# Shaping a nanobody against a bacterial thioredoxin-like fold protein

Target, a bacterial thioredoxin-like fold domain-containing protein: MKIELYRTILCPRCLLVSRALQKIVAHSPHLELETIEVATNLMRTRKAGIKTVPTIKIGNDVLTGLILTPRMIHRFIEKHLQDNDSGPT

Starting nanobody: QVQLVETGGGLVQAGGSLRLSCVASGGISSIKNEGWFRQAPGKERDFVAGINLESGNTYYQDSVKGRFTISRDNAKNTVYLQMNSLKPEDTAVYYCKAFAQYSYYDDYYYDVWGRGTLVTVSS

Co-folded model of the target and the binder:
Amino acid sequence: MKIELYRTILCPRCLLVSRALQKIVAHSPHLELETIEVATNLMRTRKAGIKTVPTIKIGNDVLTGLILTPRMIHRFIEKHLQDNDSGPT
Amino acid sequence: QVQLVETGGGLVQAGGSLRLSCVASGGISSIKNEGWFRQAPGKERDFVAGINLESGNTYYQDSVKGRFTISRDNAKNTVYLQMNSLKPEDTAVYYCKAFAQYSYYDDYYYDVWGRGTLVTVSS
Repeated sequence: MKIELYRTILCPRCLLVSRALQKIVAHSPHLELETIEVATNLMRTRKAGIKTVPTIKIGNDVLTGLILTPRMIHRFIEKHLQDNDSGPT
Repeated sequence: QVQLVETGGGLVQAGGSLRLSCVASGGISSIKNEGWFRQAPGKERDFVAGINLESGNTYYQDSVKGRFTISRDNAKNTVYLQMNSLKPEDTAVYYCKAFAQYSYYDDYYYDVWGRGTLVTVSS
């Protein structure tokens, strides 16, 4: 399952989200993480419909907000493991 | 930086077996997990099997479970994919992937991909 993180380098909230995702992916080899630096990927960000950072995207679904807690991130990923049926059991 | 090289691909009859190897070199102590992905013609790259290097836990896509086995030889820094009971739908380029920490003192992690090895399963 591919997870995309849209972020910018000068964003403290983005750092916290990035660290939470990296810990999850480090323990879950069936997950892929791609970090998209918005400042150098403006066209991709626009085409994906991403208007704020940080934003986590799995398929066509997004998780964004002022504060993204590790619990919110875990729940978002767990939701998509069942929906995508590409994760191992 | 970590570098990955896959070997063991080839042509095999349906019902046959192959063992893929992925040798890691470079900053190998920075690797957190390793796995195999595959890309069939006209399809997106898809997860096959993975191993967490710390726990030794293994993970499999449902379509390969019971047929494929991932293992690691820590002394050789090599991850294996034993593929048994091969089917024509297993035909793909198989990629080794590692999730690695850029530096021991950094919080930055990255995916490293091998060049891939072609597996063709004839009916």

The site on the target comprises helical residues Ser18, Gln22, Val25, Ala26 and His27, the loop Ser28–Pro29–His30, strand residues Arg7, Leu31, Glu32 and Leu33, and the tail Gly87–Pro88–Thr89. Numbering is sequential along each chain and follows no antibody scheme. All structures and binding effects described here are computed rather than measured.

Each trial mutates the current lead, the best design so far, and its mutations carry forward only if the variant takes over that role. The starting nanobody cannot be placed on the target with confidence.

## The helix end and the adjoining loop

Trial 1 makes Tyr59Phe/Phe99Tyr, in CDR2 and CDR3 respectively, and predicted binding is improved. The variant becomes the current lead and has a defined placement: its Phe59 rests on target Pro29 and His30, and its Tyr99 covers target Val25 and Ala26. Aromatic rings suit both patches, offering flat faces to proline, histidine and small nonpolar side chains. Because the mutations arrive together, neither can take sole credit.

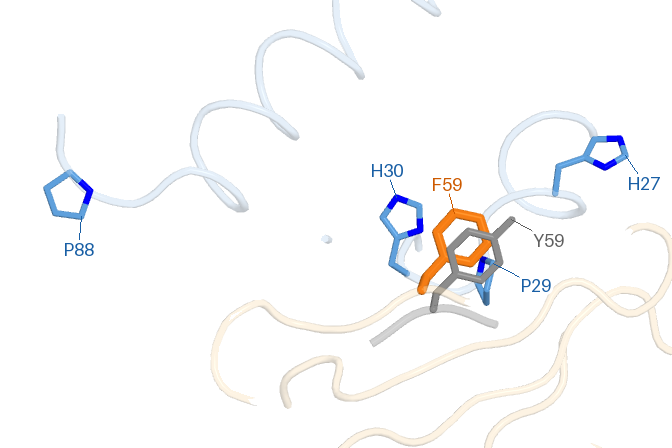
Tyr59Phe near target His27, Pro29, His30 and Pro88, with the old side chain gray, the new one orange and target residues blue. Here and below, any dashes link polar atoms that lie close in one sampled model; the text goes by what most predictions agree on, which may be fewer bonds.

Trial 2 pairs a CDR2 and a CDR3 mutation, Glu54Tyr/Tyr99Ala, and comes out far behind in the prediction. Binder Glu54 only grazes target His27, whereas alanine at 99 removes the ring covering target Val25 and Ala26. That loss is the likelier reason the variant has no reliable placement.

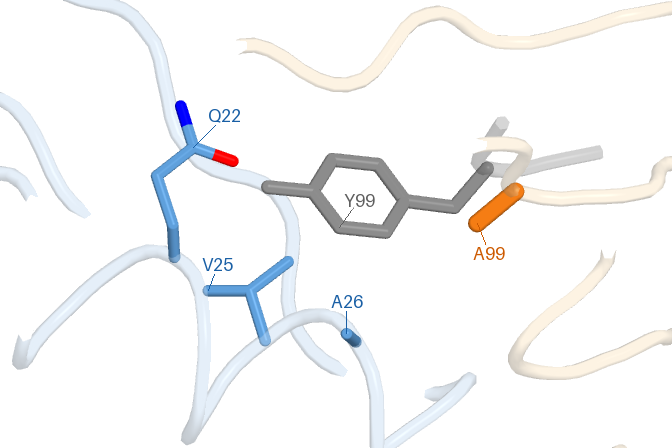
Tyr99Ala beside target Gln22, Val25 and Ala26.

Trial 3, Lys32Val/Gly50Asp/Tyr99Arg, alters all three CDRs and is strongly disfavored by the calculation. No convincing complex forms. Valine shortens the CDR1 side chain lying against target Ala26, aspartate brings charge near target Pro29, and arginine puts charge where tyrosine covers nonpolar surface. Any of these could contribute.

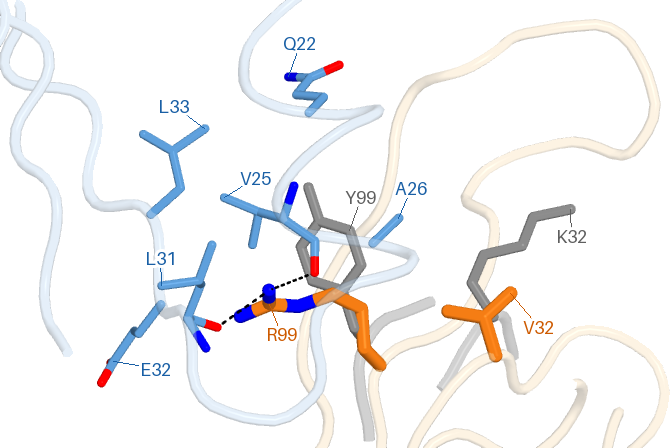
Tyr99Arg and Lys32Val with target Gln22, Val25, Ala26 and Leu31 to Leu33.

Trial 4 introduces Asn33Ala/Asp107Asn, in CDR1 and CDR3, and predicted binding is greatly reduced. Binder Asn33 hydrogen-bonds to the backbone of target Val25 and Ala26 and touches Pro29. A helix end typically exposes carbonyls that an amide can satisfy and alanine cannot, which may explain why the placement becomes uncertain. Binder Asp107 only brushes target Arg19 and Gln22.

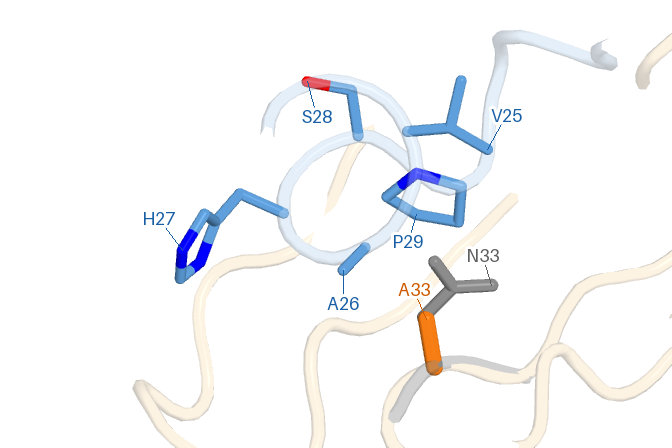
Asn33Ala, overlaid on the earlier design's pose, beside target Val25 to Pro29.

Trial 5 tests Lys97Leu/Tyr108Ala, both in CDR3, and is far inferior by the score. In the current lead, Lys97 just reaches target Leu31 and Glu32, and Tyr108 just reaches target Gln22. Such marginal contacts do not explain why a defined complex is lost.

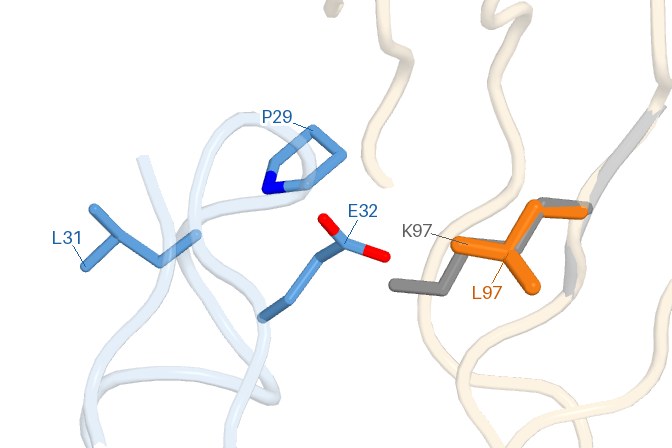
Lys97Leu, overlaid on the earlier pose, near target Pro29, Leu31 and Glu32.

## The Pro29 loop and the helix face

Trial 6 changes CDR2 with Asn52Val/Asn57Arg/Phe59Tyr and comes out ahead in the prediction, becoming the current lead. Binder Asn52 touches target His27 and hydrogen-bonds to its backbone; valine gives up the bond but lies against both His27 and Pro29, a plausible fit for a small nonpolar group. Binder Arg57 grazes target Pro88, where asparagine has no lasting contact.

The restored Tyr59 keeps phenylalanine's contacts with target Pro29 and His30, so either ring is accommodated. In this lead, Tyr99 also hydrogen-bonds to the backbone of target Gln22, and Asp107 forms a salt bridge with target Lys23.

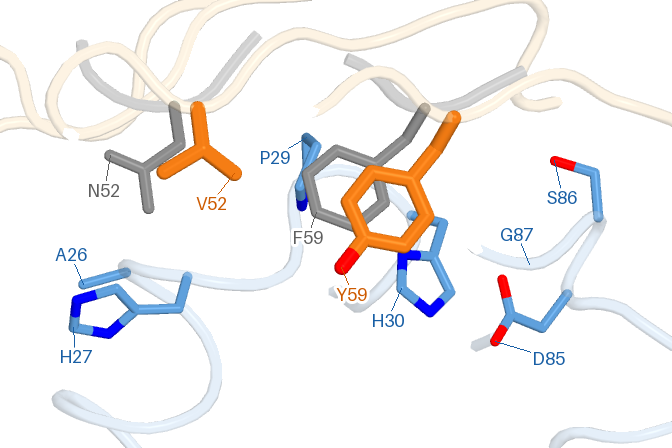
Phe59Tyr and Asn52Val near target Ala26, His27, Pro29 and His30.

Trial 7 makes Tyr59Arg/Tyr99Leu, which the calculation strongly disfavors. The rings over target Pro29–His30 and Val25–Ala26 both disappear, as does any dependable placement. Leucine is nonpolar but lacks tyrosine's flat face and hydroxyl, while arginine is flexible and charged.

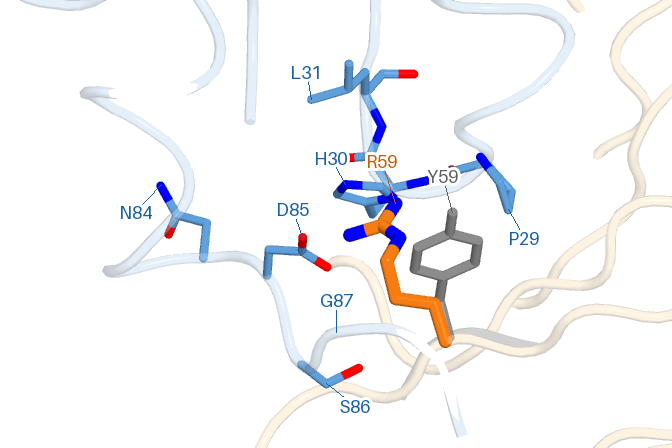
Tyr59Arg, overlaid on the earlier pose, near target Pro29, His30 and Leu31.

With Asn33Gln/Tyr108Gly in trial 8, predicted binding is sharply reduced. The complex is again ill-defined. Glutamine keeps the amide, but its extra methylene may misalign the bonds to the backbone of target Val25 and Ala26. Glycine at 108 removes a light touch on target Gln22 and may loosen CDR3.

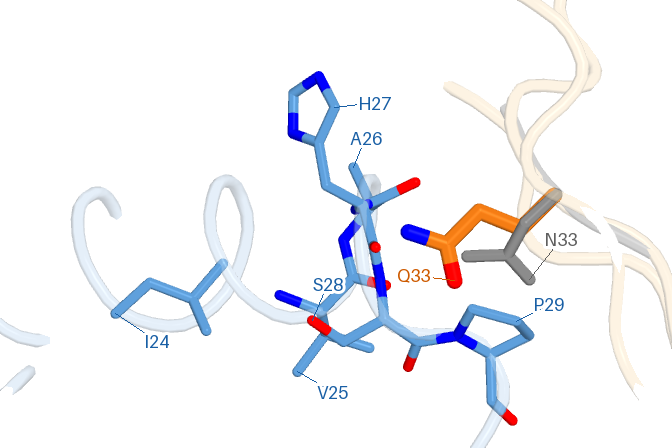
Asn33Gln, overlaid on the earlier pose, beside target Ile24 to Pro29.

Trial 9, Arg57Lys/Tyr99Asp, falls far behind in the prediction. Lysine preserves the charge at a peripheral position near target Pro88. Aspartate replaces the ring over target Val25 and Ala26 with a short carboxylate that is costly to bury, making it the more probable cause of the unsettled placement.

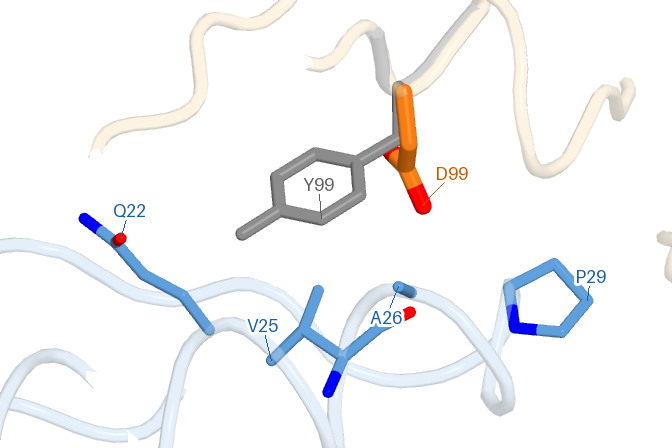
Tyr99Asp, overlaid on the earlier pose, near target Gln22, Val25 and Ala26.

Trial 10 combines Tyr99Glu/Asp107Met and is much inferior by the score. Glutamate likewise offers charge to a nonpolar patch, and methionine cannot keep the salt bridge to target Lys23. Either could account for the absence of a credible complex.

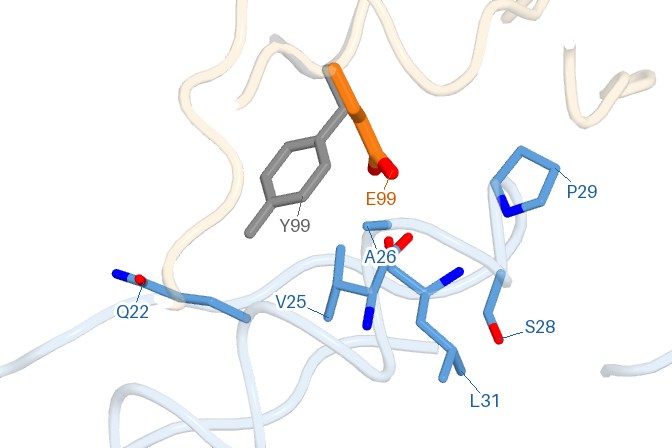
Tyr99Glu, overlaid on the earlier pose, near target Gln22, Val25 and Ala26.

## CDR3 along the helix and strands

Trial 11 makes Asp107Pro/Tyr108Asp, is favored by the calculation and becomes the current lead. Binder position 107 gives up its salt bridge with target Lys23, and its backbone now hydrogen-bonds to target Arg19. At binder position 108, a tyrosine that merely grazes target Gln22 becomes an aspartate that hydrogen-bonds to it and forms a salt bridge with target Arg7. The negative charge thus moves one place, perhaps to a better partner, while proline may stiffen the loop.

Elsewhere, binder Thr58, Tyr59 and Lys97 gain hydrogen bonds to target Thr89, His27 and Leu31 respectively. Target Gln22 loses its bond from binder Tyr99 and its packing with binder Tyr109.

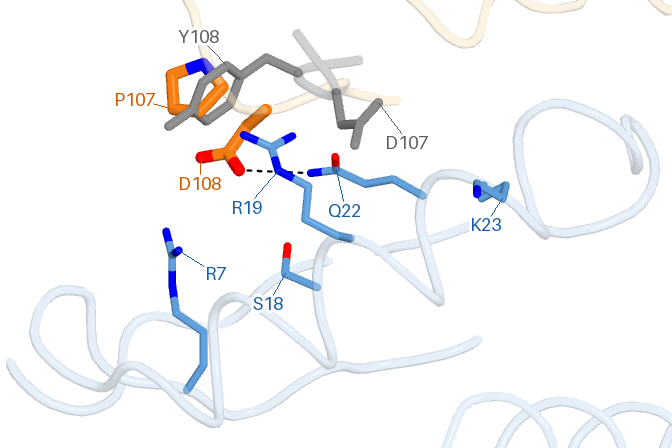
Tyr108Asp and Asp107Pro with target Arg7, Arg19, Gln22 and Lys23.

Trial 12 continues along CDR3 with Tyr110Val/Asp111Asn, and predicted binding is greatly reduced. In the current lead, Asp111 hydrogen-bonds to the backbone of target Leu33, while Tyr110 has no persistent target contact. The variant cannot be reliably placed, and these contacts alone do not show why.

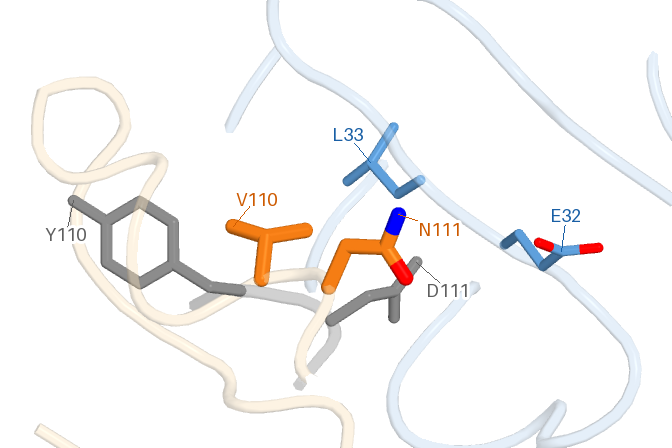
Asp111Asn and Tyr110Val, overlaid on the earlier pose, near target Glu32 and Leu33.

Trial 13, Ser29Phe/Ala100Ile in CDR1 and CDR3, leaves predicted binding essentially unchanged, so the current lead stays. Neither position steadily touches the target before or after. Small shifts elsewhere may cancel: binder Glu54 and Tyr109 engage target His27 and Gln22 respectively, while binder Pro107 and Asp108 lose their hydrogen bonds to target Arg19 and Gln22.

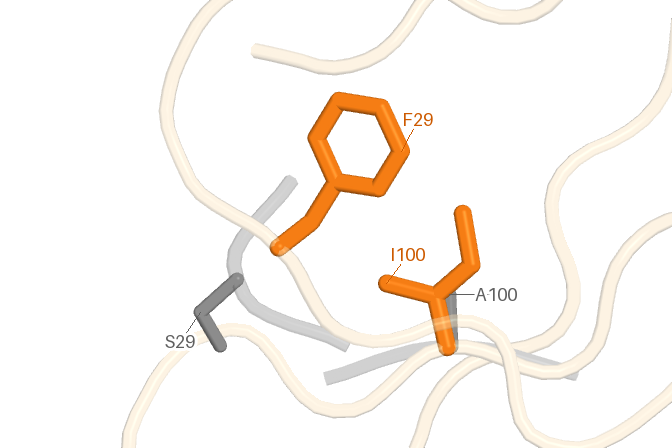
Ser29Phe and Ala100Ile, with no target residue close enough to draw.

Trial 14 recombines two earlier mutations as Ala100Ile/Asp111Asn and is superior by the score, becoming the current lead. Binder Ile100 still makes no lasting contact, and Asn111 keeps aspartate's bond to the backbone of target Leu33, so that bond needs no charge. Binder Tyr109 gains packing and a backbone hydrogen bond with target Gln22. Binder Phe37 no longer rests on target Glu32, and binder Lys97 and Pro107 lose their bonds to target Leu31 and Arg19.

Comparison with trial 13 points toward Asn111 as the helpful mutation, without isolating it. It also casts suspicion on Tyr110Val in trial 12, possibly because that tyrosine supports the shape of CDR3.

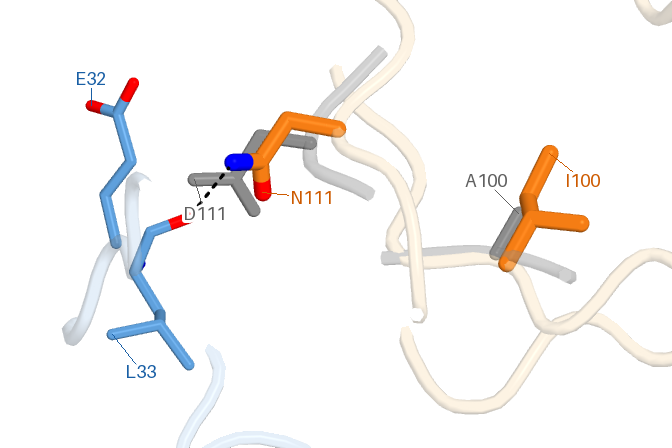
Asp111Asn and Ala100Ile with target Glu32 and Leu33.

## The surface around Ala26 and His27

Trial 15, Lys32Arg/Tyr59His/Asn111His, comes out behind in the prediction. Binder Arg32 still lies against target Ala26, and His111 keeps the bond to target Leu33 while adding contact with Glu32. The smaller binder His59 retains target Pro29 and Pro88 but loses His30 and the bond to the His27 backbone.

Binder Tyr99 and Gln101 gain bonds to target Gln22, and Tyr109 trades its Gln22 bond for one to target Leu33, but the salt bridge from Asp108 to target Arg7 disappears. The losses at binder positions 59 and 108 plausibly outweigh the gains.

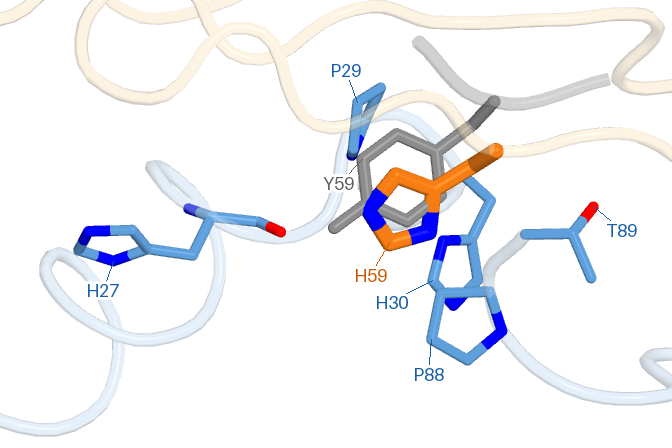
Tyr59His near target His27, Pro29, His30 and Pro88.

Trial 16 makes Asn33Arg/Ile51Val/Tyr99Val and is heavily disfavored by the calculation. No clear placement remains. Arginine is probably too long to reproduce asparagine's bonds at the target's helix end, and valine offers target Val25 and Ala26 less surface than tyrosine does. Binder Ile51, in CDR2, only skims target Pro29 and seems less likely to matter.

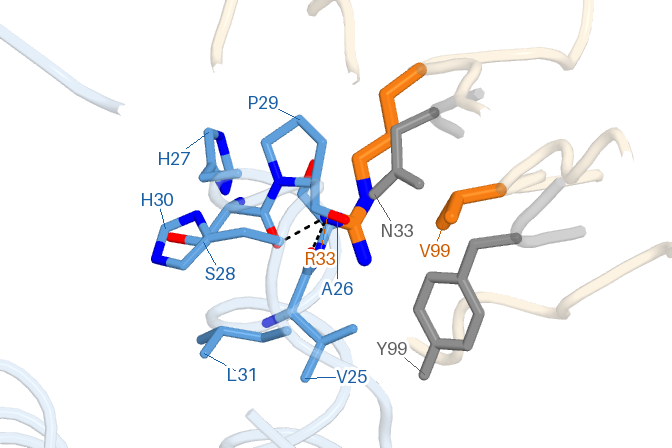
Asn33Arg and Tyr99Val beside target Val25 to Leu31.

In trial 17, Val52Pro/Tyr99His, predicted binding is greatly reduced. Yet binder Pro52 still meets target His27 and Pro29, and His99 still covers target Val25 and Ala26. Binder Phe37, Glu54 and Gln101 even gain contacts, although Tyr109 loses its backbone bond to target Gln22. The contacts do not explain so large a drop; proline may strain CDR2, or histidine may be too small and polar for its patch.

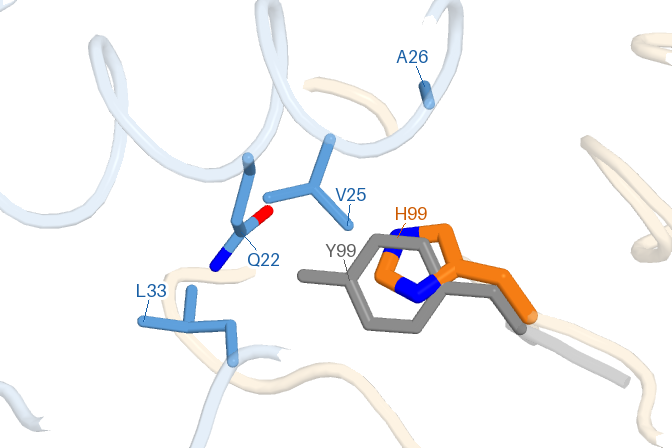
Tyr99His near target Gln22, Val25, Ala26 and Leu33.

## The interface as a whole

The best design overall is the lead from trial 14: QVQLVETGGGLVQAGGSLRLSCVASGGISSIKNEGWFRQAPGKERDFVAGIVLESGRTYYQDSVKGRFTISRDNAKNTVYLQMNSLKPEDTAVYYCKAYIQYSYYDPDYYNVWGRGTLVTVSS

It carries Asn52Val/Asn57Arg/Phe99Tyr/Ala100Ile/Asp107Pro/Tyr108Asp/Asp111Asn. Its predicted binding is greatly improved over the start, and its interface is modelled with moderate confidence.

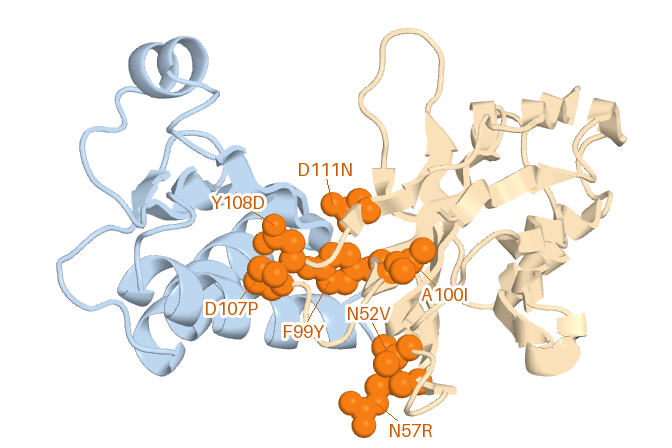
The whole final complex, with the target pale blue, the binder pale orange and side chains that differ from the start as orange spheres.

The predictions favor a binder that covers the target's helix end and Pro29 loop with rings and small nonpolar groups while hydrogen-bonding to exposed backbone. Binder Tyr99 covers target Val25 and Ala26, with Lys32 alongside, and Asn33 supplies a short amide for their backbone. Binder Val52, Tyr59 and framework Phe47 surround target Pro29, and phenylalanine is also accommodated at 59.

Along CDR3, the predictions favor polar contacts: a carboxylate at 108 for target Arg7, the backbone of Pro107 and Tyr109 for target Gln22, and asparagine at 111 for the backbone of target Leu33.

They disfavor variants that put small, aliphatic, charged or histidine side chains at binder position 99, shorten or lengthen Asn33, or place arginine or histidine at 59. Binder Lys97 and Tyr110 are also worth keeping despite their sparse contacts. Since every trial combines mutations, each of these single-position preferences remains an inference.